Client: How does a nanobody grip a surface where greasy helical side chains lie among charged residues and loops, given that burying a polar group costs it its water? The target is a DNA-binding protein from Actinomycetes, possibly a single domain of it.

Target: MPEQEVATEPVLYRVKDAMAVLRMSKTVIYELIRAGRLRTVKEGRTRFVPASAIAEYVALLEREAGGRK

Starting nanobody: QVQLQESGGGLVQPGGSLRLSCAASGLTFSINAMGWFRQAPGKEREFVAMIGSSGSSADYADSVKGRFTISRDNGKNTVYLQMDSLKPEDTAVYYCAALIPRRGVTGIEGLRLSWGQGTQVTVSS

Consultant: It has to cover nonpolar surface while giving buried polar groups new partners. Every structure and outcome here is a computed prediction, not a laboratory measurement. Numbering is sequential along each chain, with no antibody scheme. Mutations are always in the binder, and each variant is compared with the parent sequence, the best design so far.

Client: The starting design has no reliable pose, so Pro101 in CDR3 has no assignable contacts. Does Pro101Arg bind more tightly or more loosely?

Consultant: Far more tightly, by prediction, and it becomes the parent sequence. A defined pose appears, with Arg101 hydrogen-bonding to the backbone of target Val21. That bond may help, as may freeing the loop from proline's rigid ring.

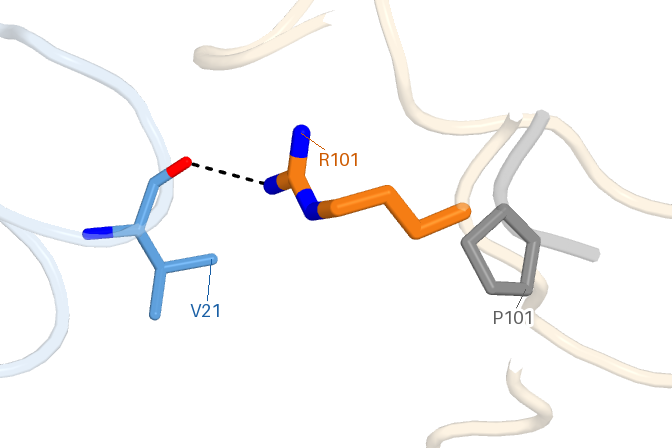
Pro101Arg beside target Val21, with the old side chain gray, the new one orange and the target blue. Here and below, any dashes link polar atoms that lie close in one sampled model; the discussion ignores those that don't recur across predictions.

Client: Gly107 in CDR3 grazes target Val21, Leu22 and Arg23. Is Gly107Ser better, worse or equivalent?

Consultant: A far worse predicted binder, with no dependable pose. The loop may lack room for a side chain here, or need a backbone shape that glycine adopts most easily.

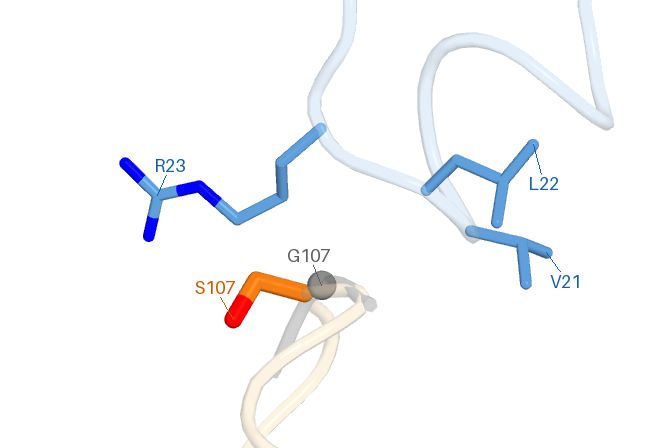
Gly107Ser with target Val21, Leu22 and Arg23.

Client: Leu111 in CDR3 lightly contacts target Val21, Leu22, Ile54 and Val58. Is binding diminished by Leu111Val?

Consultant: Yes, predicted binding is greatly diminished, and the pose becomes uncertain. Valine is shorter and branches next to the backbone, so it may fail to reach this nonpolar patch. Light contacts need not be dispensable.

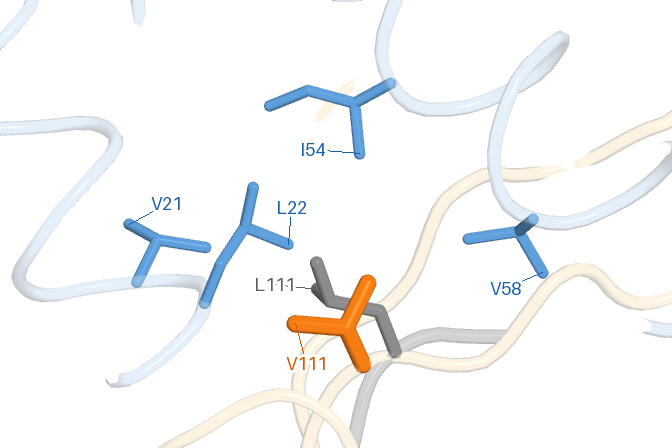
Leu111Val with target Val21, Leu22, Ile54 and Val58.

Client: Is the interaction likely to be reinforced by Asp59Ser, Arg101Glu, Leu111Tyr and Leu113Tyr together? Besides the Arg101 and Leu111 contacts, Asp59 in CDR2 hydrogen-bonds to target Ser52, and Leu113 in CDR3 rests on target Ala55.

Consultant: No, it is predicted to be severely undermined, and no credible pose remains. Reversing a charge or enlarging two leucines could each be responsible, but the mutations cannot be judged separately.

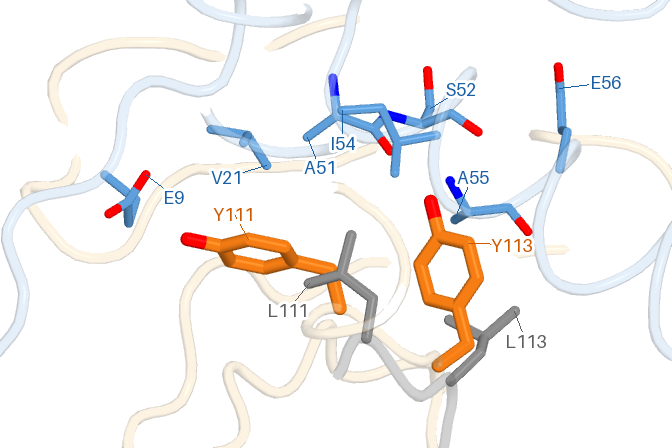
Leu111Tyr and Leu113Tyr laid onto the parent's pose, near target Val21, Ile54 and Ala55.

Client: Glu109 in CDR3 makes no lasting contact with the target. Does Glu109Leu tighten or loosen binding?

Consultant: It loosens predicted binding, so Glu109 stays. Leucine finds no stable partner either, and the contacts do not explain the loss.

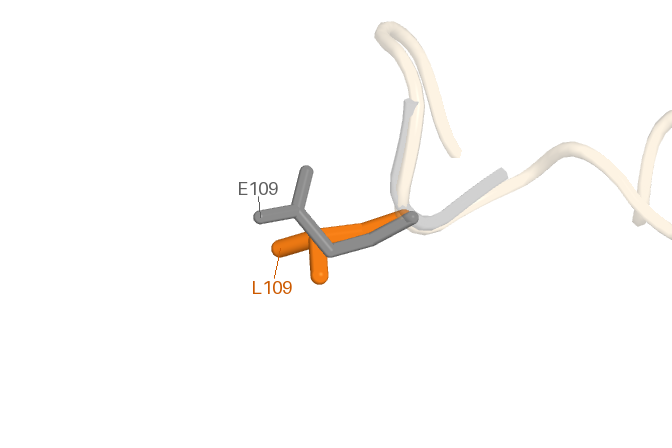
Glu109Leu, with no target residue near enough to draw.

Client: Evaluate Phe29Pro, Met50Ile, Ile51Ser and Ile108Leu together. Phe29 in CDR1 has no regular partner. In CDR2, Met50 lies against target Val11, Ala51 and Ser52, and Ile51 grazes Val11. Ile108 in CDR3 contacts target Leu22, Met24 and Tyr57, and shares a backbone hydrogen bond with Leu22.

Consultant: A far worse binder in the prediction, without a settled pose. Altered branching might spoil the packing, or losing Phe29 and Ile51 might disturb the nanobody's own fold. The parent sequence still carries only Pro101Arg.

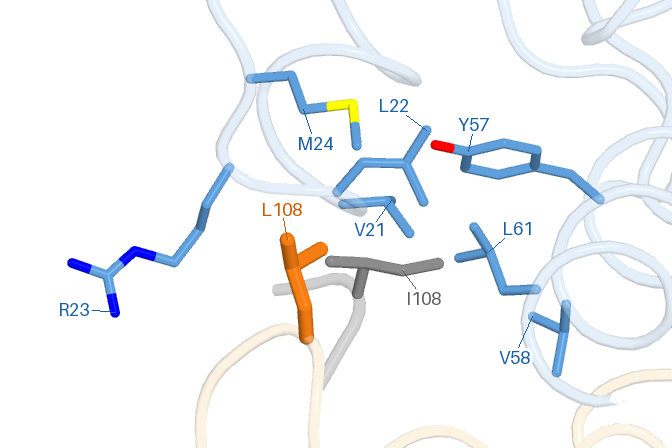
Ile108Leu laid onto the parent's pose, near target Leu22, Met24, Tyr57 and Leu61.

Client: Ala33 in CDR1 just reaches target Ala51. Does Ala33Tyr diminish binding?

Consultant: No, predicted binding is enhanced, and the mutation is kept. Tyr33 packs against target Glu9 and Ala51 and hydrogen-bonds to Tyr13 and the Pro10 backbone. Its ring probably fills vacant space while its hydroxyl satisfies polar groups. Elsewhere, binder Ser53 gains a hydrogen bond to target Glu9 and binder Phe47 meets target Glu56. Binder Met50 trades target Val11 for Ala55, and binder Leu99 eases off target Ile54.

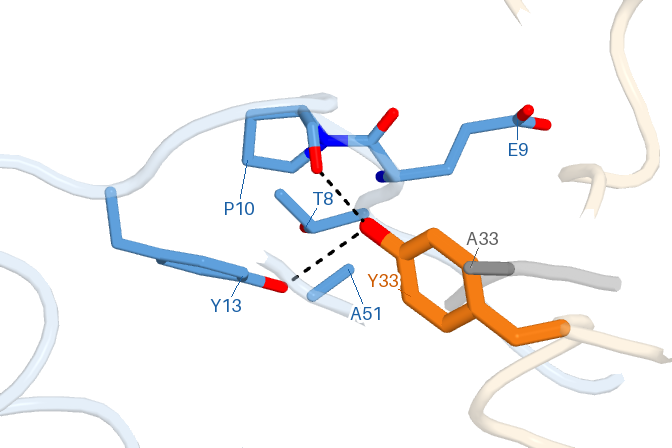
Ala33Tyr with target Glu9, Pro10, Tyr13 and Ala51.

Client: Would Tyr33Gln, Ser57Gly, Arg101Thr and Thr106Ile reinforce the interaction? Tyr33 has those new contacts, Ser57 in CDR2 rests on target Val11, Arg101 now lacks a steady partner, and Thr106 in CDR3 packs against and hydrogen-bonds to target Arg23.

Consultant: No, they are expected to undermine it. Gln33 keeps only the packing on target Glu9, and Ile106 touches Arg23 without the bond. Gly57 skims target Val11, and Thr101 has no partner. The lost hydrogen bonds are a plausible cause, though none is isolated.

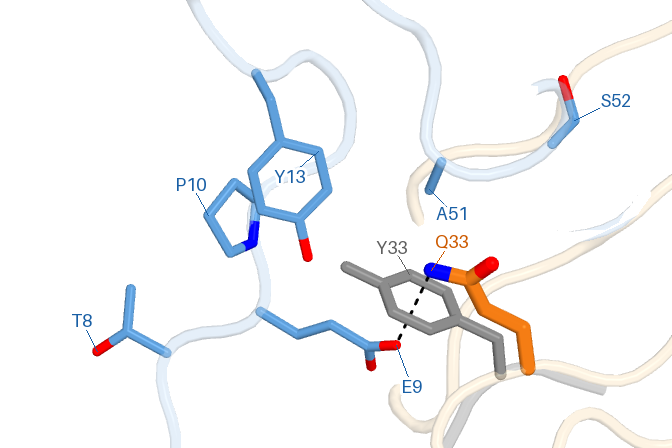
Tyr33Gln with target Glu9, Pro10, Tyr13 and Ala51.

Client: Met50 now covers target Ala51, Ser52 and Ala55, and Leu111 sits on target Val58. Ser54 in CDR2 hydrogen-bonds to target Glu9, and Asp59 to target Ser52. Is binding tighter or looser with Met50Ser, Ser54Arg, Asp59Gln and Leu111Tyr?

Consultant: Far looser, as modelled. Ser50 hardly reaches the target, Arg54 has no stable contact, and the bonds from binder Tyr33 to target Tyr13 and binder Ser53 to target Glu9 vanish. New contacts, including Gln59 on target Pro50 and Tyr111 on target Leu22 and Ile54, apparently cannot compensate.

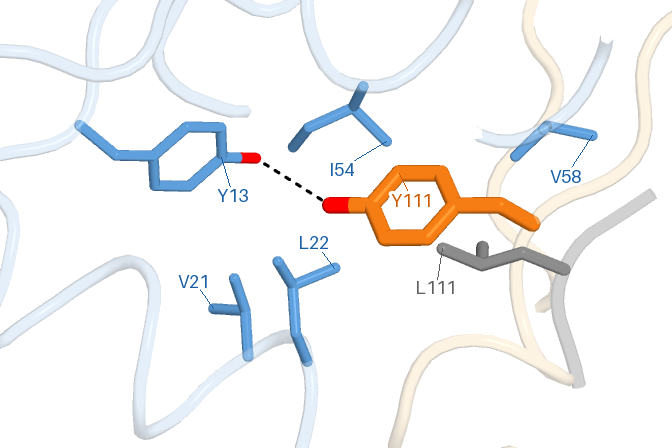
Leu111Tyr with target Leu22, Ile54 and Val58.

Client: Gly52 in CDR2 brushes target Glu9. Is Gly52Ser better, worse or equivalent?

Consultant: About equivalent in predicted binding, so the parent sequence is unchanged. Serine also only brushes Glu9, which suggests that it fits but adds little.

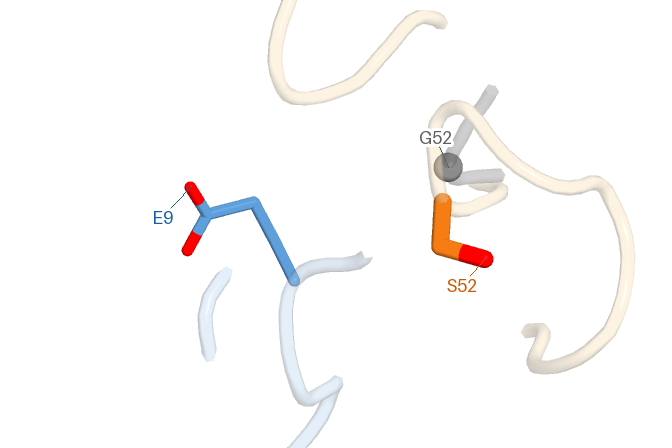
Gly52Ser beside target Glu9.

Client: Gly107 still skims target Val21, Leu22 and Arg23. Is binding diminished by Gly107Glu?

Consultant: Yes, diminished in the prediction. Glu107 forms no salt bridge with target Arg23. Binder Thr106 loses its hold on that arginine, binder Ile108 loses its backbone bond to target Leu22, and binder Arg101 comes near the like charge of Arg23. As with serine, a side chain here seems to unseat the loop.

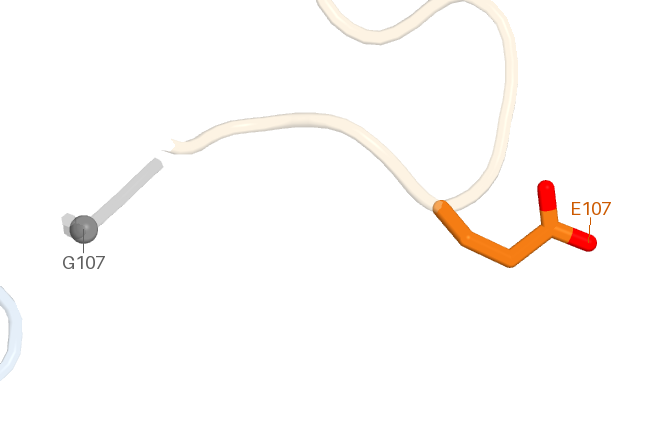
Gly107Glu, with the old binder laid onto the new pose and no target residue near enough to draw.

Client: Are Ser30Ala, Ser53Ile, Ser54Thr and Gly107Glu likely to reinforce the interaction? Ser30 in CDR1 has no steady contact, Ser53 and Ser54 each bond to target Glu9 through backbone and side chain, and Gly107 sits as before.

Consultant: No, it is predicted to be badly undermined. The pose shifts, and of those Glu9 bonds only the one from the Ile53 backbone survives. The CDR3 losses seen with Gly107Glu alone recur, so that mutation probably contributes.

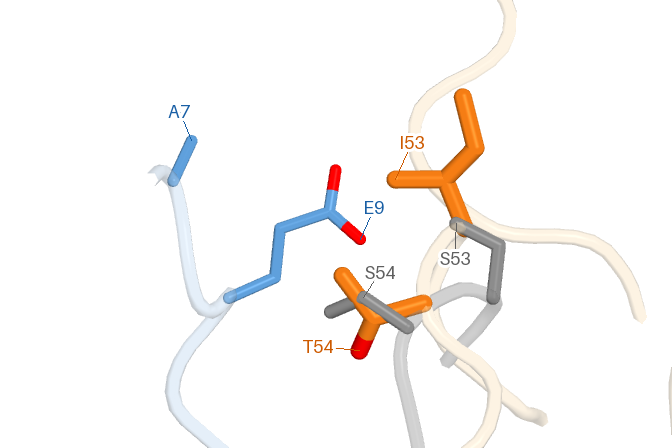
Ser53Ile and Ser54Thr with target Ala7 and Glu9.

Client: Within CDR2, Gly52 grazes target Glu9, Ser53 and Ser54 bond to it, and Ser57 lies on target Val11. Does the variant with Gly52Ser, Ser53Ala, Ser54Arg and Ser57Gly bind more tightly or more loosely?

Consultant: More tightly, by prediction, and all four enter the parent sequence. Binder Ser52 packs against target Glu9, Ala53 and Gly57 make only faint contacts, and Arg54 brushes target Val6, Thr8 and Glu9. The serine hydrogen bonds are gone, so the contacts do not readily explain the gain. Arginine near an acidic residue may help, but Ser54Arg also appears in an earlier losing combination and cannot take the credit alone.

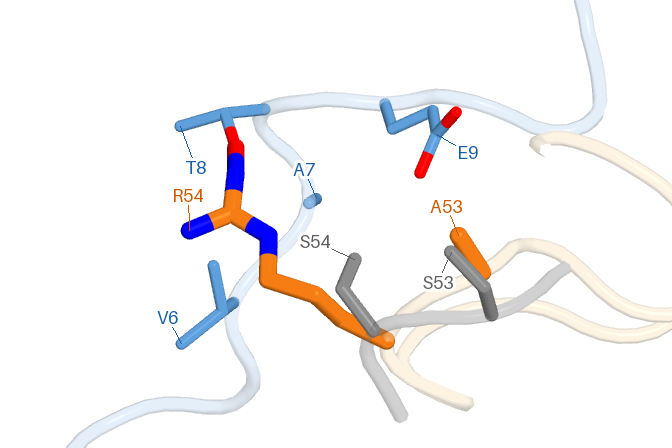
Ser54Arg and Ser53Ala with target Val6, Ala7, Thr8 and Glu9.

Client: Evaluate Tyr33Ala, Ser56Lys, Asp59Gln and Arg112His. Tyr33 bonds to target Pro10 and Tyr13, Ser56 in CDR2 to the backbone of target Val6, and Asp59 to target Ser52. Arg112 in CDR3 just reaches target Val58 and Glu62.

Consultant: A worse predicted binder. Ala33 merely grazes target Thr8, Lys56 has no lasting contact, and His112 stays marginal. Gln59 gains packing and hydrogen bonds around target Val11, Pro50 and Ser52, but losing the Tyr33 and Ser56 contacts probably outweighs that.

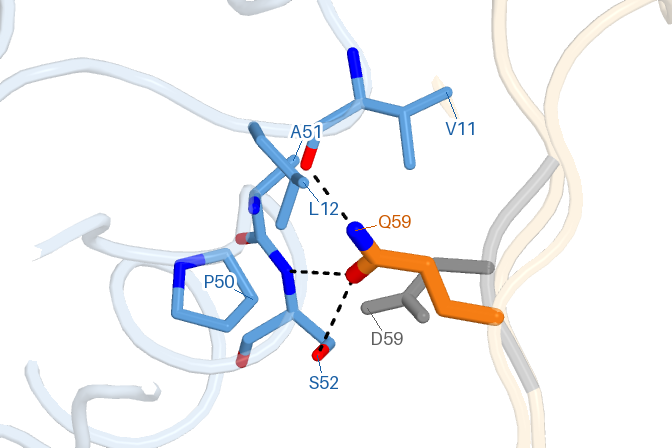
Asp59Gln with target Val11, Pro50 and Ser52.

Client: Do Tyr33Met, Ser56Phe, Gly57Met and Leu99Phe diminish binding? Tyr33 and Ser56 hold those same bonds, Gly57 skims target Val11, and Leu99 in CDR3 lightly touches target Ile54, Ala55 and Val58.

Consultant: Yes, computed binding falls sharply. Met57 now presses on target Val11 and Phe99 on target Ile54 and Ala55, but Met33 keeps only target Ala51 and Phe56 finds no partner. Extra nonpolar bulk seems a poor substitute for well-placed hydrogen bonds.

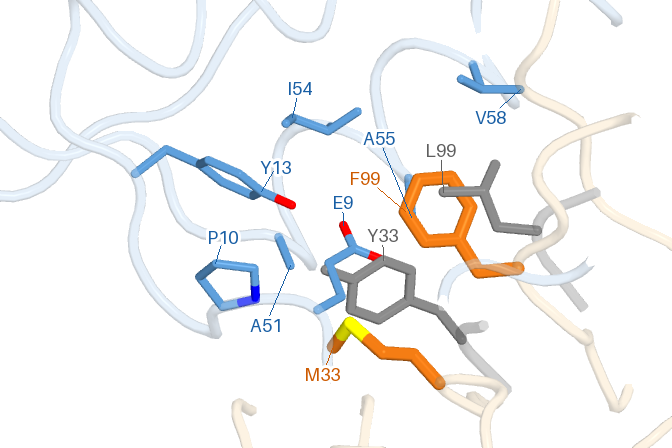
Tyr33Met and Leu99Phe with target Tyr13, Ala51, Ile54 and Ala55.

Client: Asn32 in CDR1 lies against target Glu9. Is Asn32Gly likely to reinforce the interaction?

Consultant: No, it is predicted to stay much as it is, and Asn32 is retained. Gly32 scarcely reaches Glu9, suggesting that the asparagine's packing contributes little.

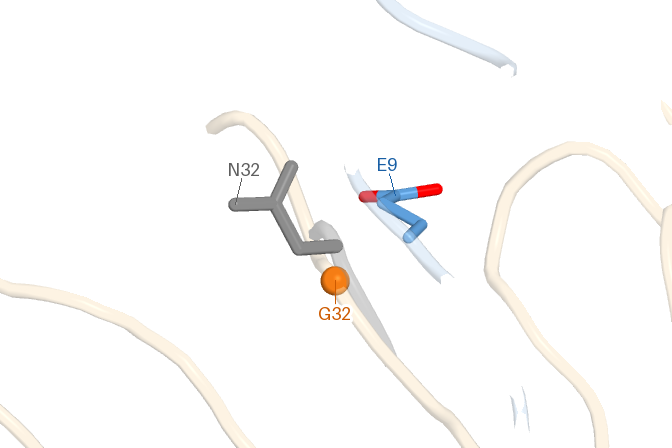
Asn32Gly beside target Glu9.

Client: Which design is best overall?

Consultant: The one carrying Ala33Tyr, Gly52Ser, Ser53Ala, Ser54Arg, Ser57Gly and Pro101Arg. It is predicted to bind far better than the start, with moderate confidence in the interface.

Its sequence: QVQLQESGGGLVQPGGSLRLSCAASGLTFSINYMGWFRQAPGKEREFVAMISARGSGADYADSVKGRFTISRDNGKNTVYLQMDSLKPEDTAVYYCAALIRRRGVTGIEGLRLSWGQGTQVTVSS

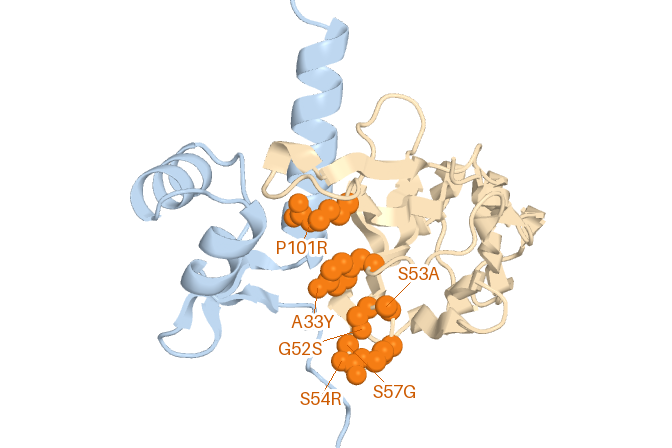
The whole final complex, with the target pale blue, the binder pale orange and side chains that differ from the start as orange spheres.

Client: So what does this target want from a binder?

Consultant: The predictions favor nonpolar packing on its helices, bordered by hydrogen bonds. Binder Ile108 covers target Leu22, Met24, Tyr57 and Leu61, while binder Met50, Leu111 and Leu113 line the helix from target Ala51 to Ala59. Framework Phe37 and Phe47 meet target Glu56, and framework Glu44 forms a salt bridge with target Arg63. Binder Ser56, Asp59 and Thr106 supply hydrogen bonds, though they change only in combinations.

Single mutations give the firmest guidance. They favor tyrosine at binder position 33, for both packing and hydrogen bonding, arginine over proline at 101, glycine at 107, glutamate over leucine at 109, and leucine over valine at 111. Position 32 and parts of CDR2 look more forgiving. The predictions argue against adding a side chain at 107, shortening Leu111, or giving up Tyr33 for more packing elsewhere.